The target is a SnoaL-like domain-containing protein from Zygosaccharomyces: MSFPINLPFLSDREAIEDVIYRCMLSVDAADEKLFDSSLLPNATIEFNGSEVSGIQNIRRALFEKISKLDCTHHVSNIRINSSGNTASVTASVLAQHYREGEGNISNTQSLLSGGLNFFEVAKDDIDDLWRVKSWKVKTIWSEGDPTIVS

The starting design is a 93-residue minibinder: GEEEELLEKFLESYGISDDSEDEKAKELPKSLIELYKEYKDADAEEFLKAVKEEYEEEIKEVLGDEDEADEVFFIFLNSLFYFIMALKRKRKQ

Co-folded model of the target and the binder:
Amino acid sequence: MSFPINLPFLSDREAIEDVIYRCMLSVDAADEKLFDSSLLPNATIEFNGSEVSGIQNIRRALFEKISKLDCTHHVSNIRINSSGNTASVTASVLAQHYREGEGNISNTQSLLSGGLNFFEVAKDDIDDLWRVKSWKVKTIWSEGDPTIVS
Amino acid sequence: GEEEELLEKFLESYGISDDSEDEKAKELPKSLIELYKEYKDADAEEFLKAVKEEYEEEIKEVLGDEDEADEVFFIFLNSLFYFIMALKRKRKQ
């Protein structure tokens, strides 16, 4: 599944919000090109105290693992503090996960999680597309079978 | 207790067990369980930070793969985080 990377007629704040949505939709749809468009080459992701740096490392450690699941990530409560070509973004993310192919099967196991997400984003000089510099996830709660995301 | 036994089985699923032929790897399950007992009432993130600070290199050696050691360790820590959250959630059921 592939989504358009560039959307026309976005204000600066809409474009900042869009990079957050590109992150989530890329994983949900297993869209590698959308994923690559969302992060700077040297981006970092920190999950609850563990960290990985570099877009290729993040692709292997996160994208390839999570995008195989039947999952959706739902972002809300987006607040943007922007200055020039950078911004800090905070949001809530609710995510449901099923093992690959099990999203339409009754009585199967799932993992539901809710957390706070913190992004530092920048407009890339190369193509004026906003991309993530750093992404921190602090999971507040989870319910279900944790081995699903193992 | 029961939580420590569940954690031991979780570690075994990653190859972290006391029946390893590597002497340093044989002690790792015991060390991690003792660390968990120390951090039992702390947030799961605090426990993960302690695991990373004290045992990152030992765990990476057990998990293997020089070229992807950092990524495999990240996956391990993330999985451990959710496992600890599940243990804490069940304490009052």

The site spans the target's strands around Phe47 and Thr139, a helix carrying Arg60 and Ala61, and the tail around Pro146. The binder meets it mainly with its fourth helix. All structures and binding effects here are computed, so experiments might show something different. Each variant is compared with the template, the best design so far.

What happens when the binder takes F74N and Y82T together? The variant ranks far lower, and no reliable complex emerges. In the template, Phe74 lies against the target's Phe47, Val52 and Ala61, and Tyr82 against its Leu111, Pro146 and Val149. Small polar side chains probably cannot cover these greasy patches, though the two effects cannot be separated.

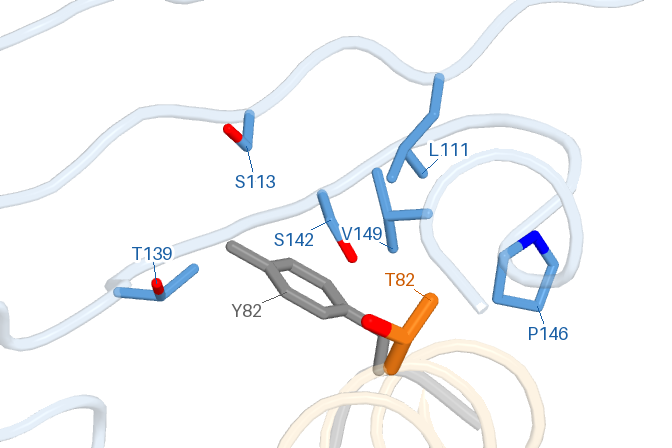
Y82T laid onto the template's pose near Leu111, Pro146 and Val149, with the old side chain gray, the new one orange and target residues blue. Dashes in these pictures mark polar contacts in a single prediction; a bond that most other predictions lack is treated as absent in the text.

What about S13K, in the binder's first helix? The ranking hardly moves. Ser13 has no lasting contact with the target, and the longer lysine only grazes its Thr147.

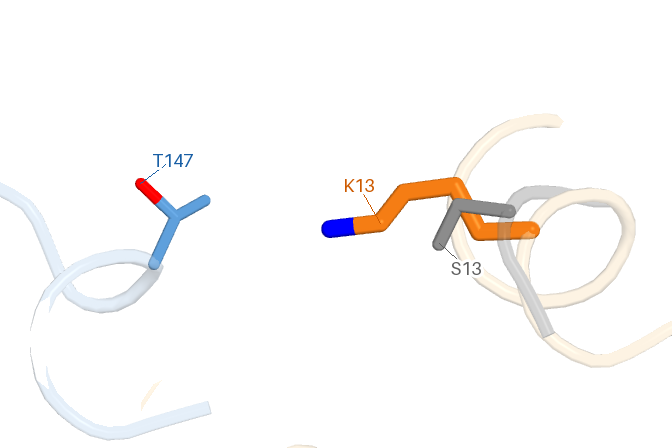
S13K beside the target's Thr147.

How does R89Q, further along the fourth helix, fare? Predicted binding is about the same. Arg89 forms a salt bridge with the target's Glu143, whereas glutamine hydrogen-bonds to the backbone of its Ser142. One polar contact seems to substitute for another, and the template keeps arginine.

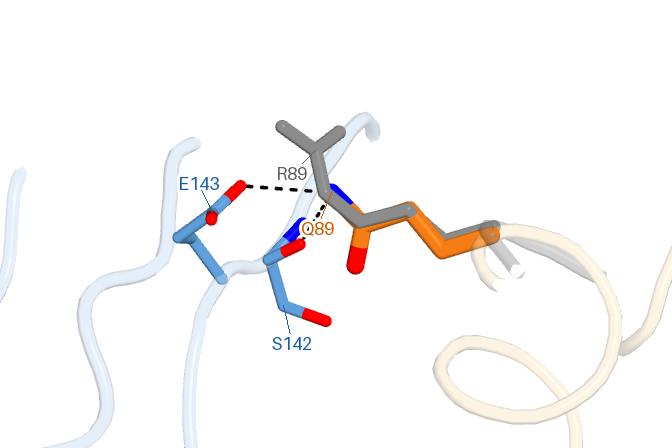
R89Q with the target's Ser142 and Glu143.

What do E68N, in a binder loop, and A86Y, in the fourth helix, do together? They give a far better predicted binder, which becomes the template. Glu68 only brushes the target's Arg60, and asparagine makes no steady contact. Tyr86 rests on the target's Pro146, as alanine does, but a ring can cover more of a proline. That is a plausible gain, although neither change is tested alone.

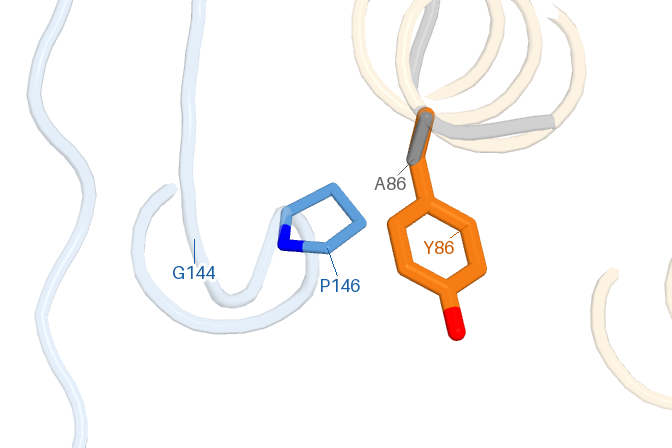
A86Y near the target's Gly144 and Pro146.

Suppose the next change is Y82E? It is predicted to weaken binding greatly. Tyr82 sits against the target's Leu111, Ser142, Pro146 and Val149 and now hydrogen-bonds to its Thr139. Glutamate bonds to Ser142 and still touches Pro146, but leaves Leu111 and Val149. A charge appears to be a poor replacement for a ring among these nonpolar neighbors.

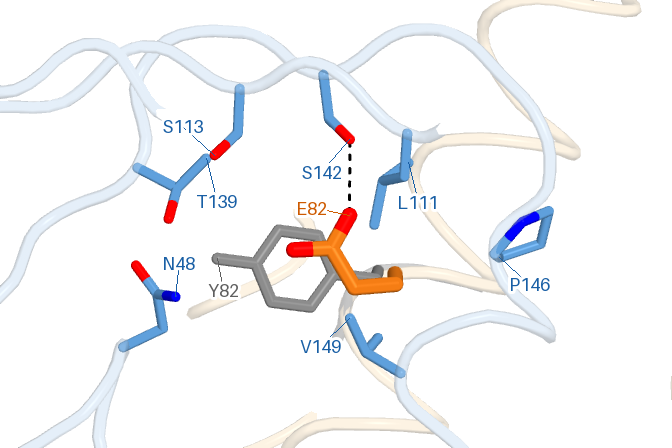
Y82E among the target's Leu111, Ser142, Pro146 and Val149.

Where does F74M with L77Y, a helical turn apart, land? This variant ranks far lower. Methionine keeps the target's Phe47 and Val52 but loses other partners of Phe74, including Ile45 and Ala61. Leu77 touches only the target's Ser50, while tyrosine also reaches Gly49 and hydrogen-bonds to the Asn48 backbone. The lost ring packing may outweigh these additions, though tyrosine could itself be a burden.

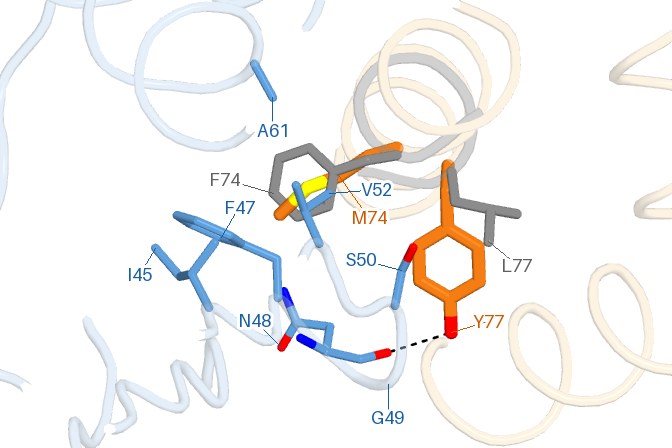
F74M and L77Y by the target's Phe47, Asn48, Ser50 and Val52.

And F81M, in the middle of that helix? Its rank is essentially unchanged, so the template stands. Phe81 leans on the target's Asn48 and Thr139, and methionine keeps only Thr139. A sizable nonpolar side chain may be enough here.

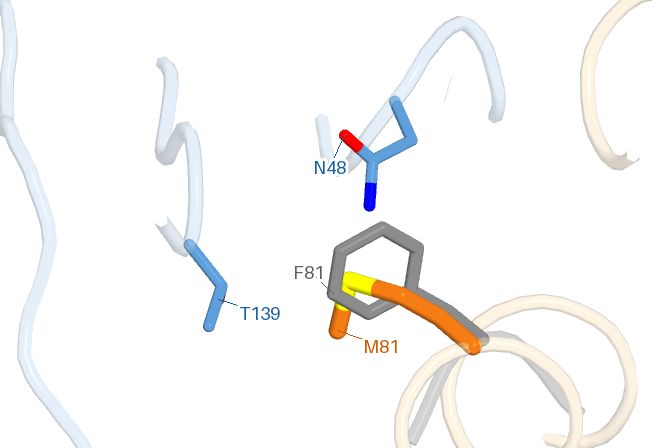
F81M next to the target's Asn48 and Thr139.

What does Y82W do? It makes a poorer predicted binder. Tryptophan keeps the target's Leu111, Ser142 and Val149 and adds Phe47 and Ser113, but loses Pro146 and the hydrogen bond to Thr139. The binder's Phe74 also loses the target's Ile45, suggesting that the larger ring shifts the helix. More contacts need not mean a better fit.

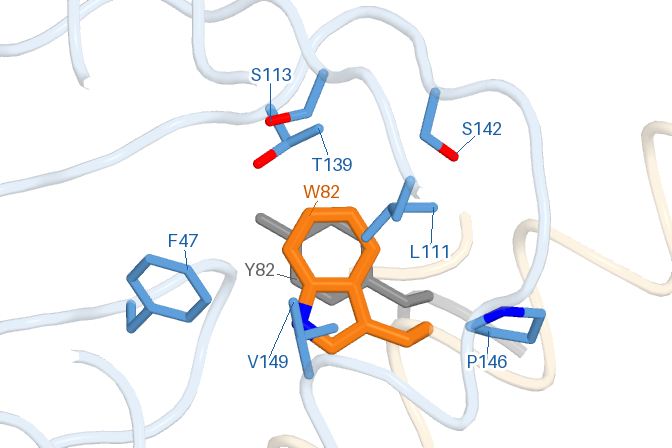
Y82W with the target's Phe47, Leu111, Ser113 and Val149.

How do F74Q and F81L fare as a pair? The variant ranks far lower and has no dependable pose, so its contacts cannot be read. Polar glutamine replaces the ring lying on the target's Phe47 and Val52, and leucine the ring on its Asn48 and Thr139. Since position 81 tolerates methionine, suspicion falls mainly on F74Q.

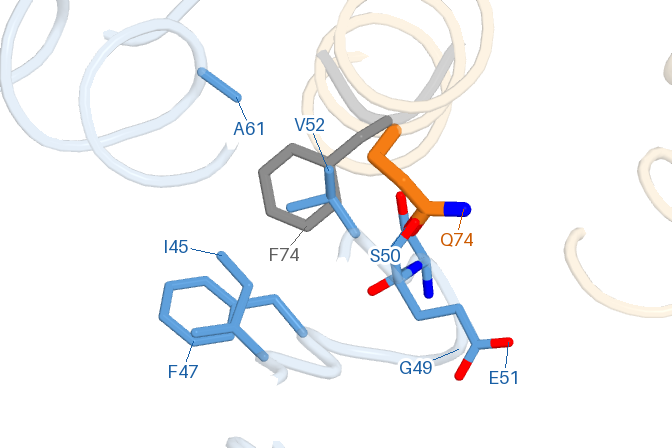
F74Q laid onto the template's pose near the target's Phe47, Val52 and Ala61.

What if the pair is F74L and F81N? Predicted binding again weakens greatly. Leu74 keeps the target's Phe47 and Val52 but misses its Ile45 and Ala61, while Asn81 keeps Asn48 and loses Thr139. Either change could matter, but leucine's shortened reach echoes methionine's at position 74.

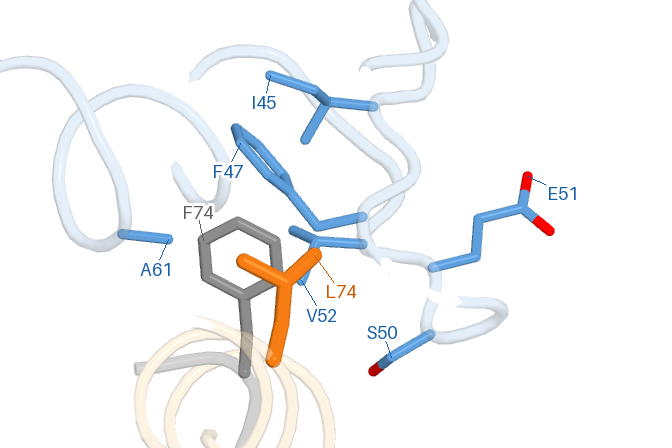
F74L among the target's Ile45, Phe47, Val52 and Ala61.

What comes of V72D with Y82F, both in the fourth helix? The variant ranks higher and becomes the template. Neither valine nor aspartate at 72 steadily touches the target here. Phe82 holds the target's Leu111, Ser142 and Val149 while giving up Pro146 and the Thr139 hydrogen bond, so the hydroxyl seems dispensable. Aspartate might contribute through its charge, and the credit cannot be divided.

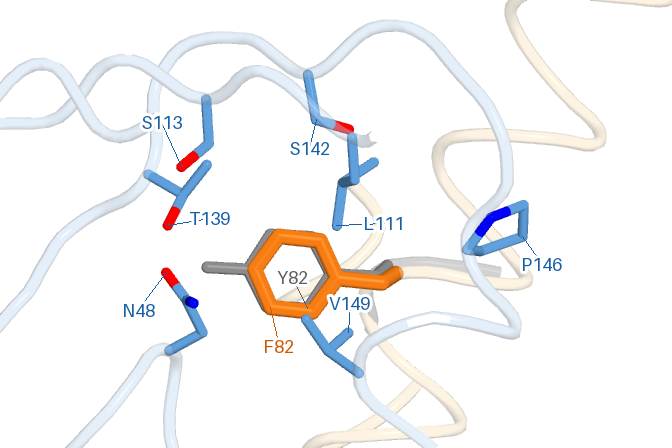
Y82F with the target's Leu111, Thr139, Ser142 and Val149.

How does S13K behave on this template? This time it is a poorer predicted binder. Lysine again just skims the target's Thr147, where serine has no steady partner. Elsewhere, the binder's Lys52 loses a salt bridge to the target's Glu51, and its Phe74 loses Ile45. The local contacts do not explain the drop.

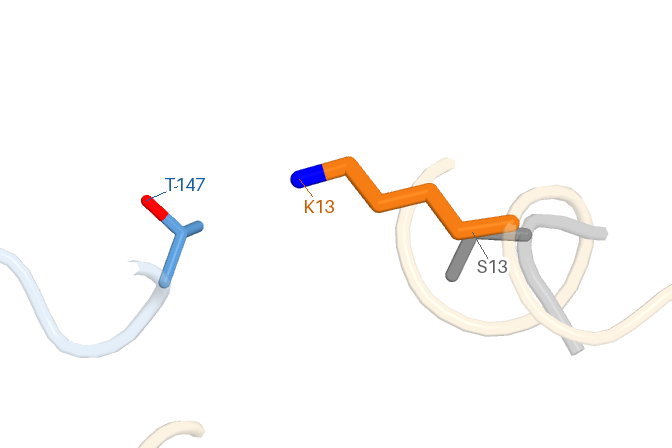
S13K near the target's Thr147.

What about E71R, near the start of the fourth helix? It is predicted to weaken binding. Glu71 lies against the target's Asn57 and Ala61. Arginine keeps Ala61 but comes up against the target's Arg60, where like charges probably repel.

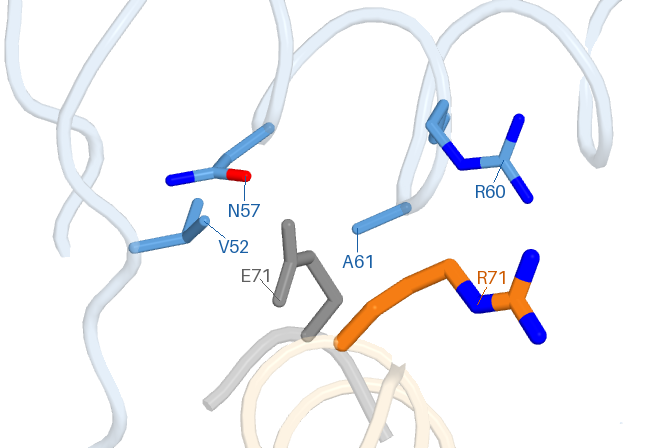
E71R facing the target's Asn57, Arg60 and Ala61.

And E71A at the same position? This variant ranks far higher and becomes the template. Alanine keeps glutamate's contact with the target's Asn57 and trades Ala61 for Arg60. Some polar contacts elsewhere disappear, yet the design improves. A small, neutral, helix-favoring residue may settle against the target more easily than either long, charged one.

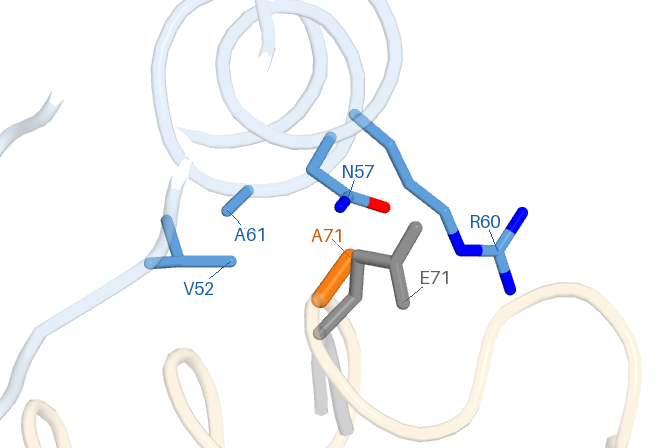
E71A by the target's Asn57, Arg60 and Ala61.

What follows from N68R together with S79P? The result is a far poorer predicted binder. Like Asn68, Arg68 touches the target's Arg60, but it brings a like charge, and the binder's Asp65 loses its salt bridge there. Pro79 adds the target's Val149 to serine's contact with Ser150, yet proline tends to disrupt a helix. Either change could be responsible.

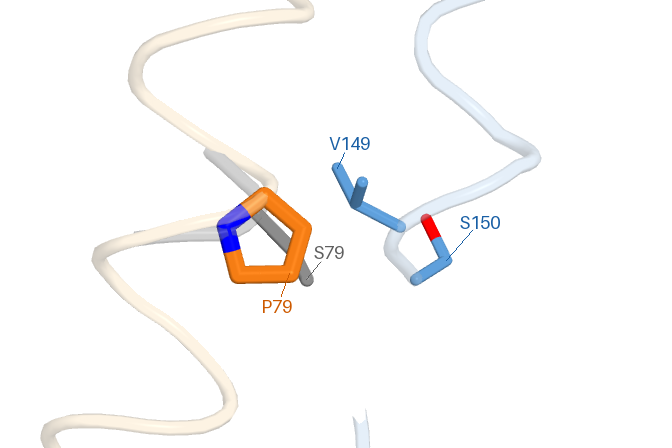
S79P beside the target's Val149 and Ser150.

How do D65P, in the loop, and F83L, in the fourth helix, compare with the template? They rank about level with it and are not kept. Proline gives up the salt bridge from Asp65 to the target's Arg60, and leucine, like Phe83, scarcely reaches its Pro146. That bridge seems inessential, unless the changes offset each other.

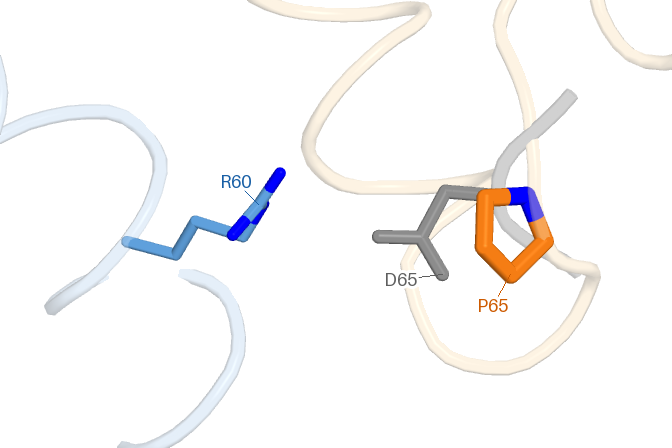
D65P near the target's Arg60.

The best design carries E68N, E71A, V72D, Y82F and A86Y, and ranks far higher than the start, with a confidently predicted interface: GEEEELLEKFLESYGISDDSEDEKAKELPKSLIELYKEYKDADAEEFLKAVKEEYEEEIKEVLGDEDNADADFFIFLNSLFFFIMYLKRKRKQ

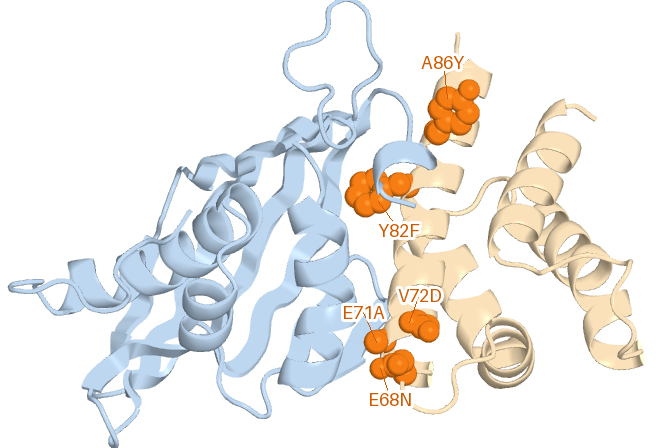
The final complex, with the target pale blue, the binder pale orange and side chains that differ from the start as orange spheres.

What, then, does this target want? The predictions favor a binder helix anchored by phenylalanines at 74 and 82. Phe74 spans the target's Ile45, Phe47, Val52 and Ala61, and every variant replacing it ranks far lower, though always with a second change. Position 82, against the target's Ser142 and Val149, suits a single aromatic ring better than glutamate or tryptophan. Position 81 accepts phenylalanine or methionine, 89 accepts arginine or glutamine, and tyrosine at 86, over the target's Pro146, belongs to a favored pair of changes.

Near the target's Arg60, the predictions favor a small, neutral residue at binder position 71, and in the final design the binder's Asp65 and Asp72 both form salt bridges to that arginine. They argue against positive charge beside it, against polar replacements for the anchoring rings and, less certainly, against proline within the binding helix.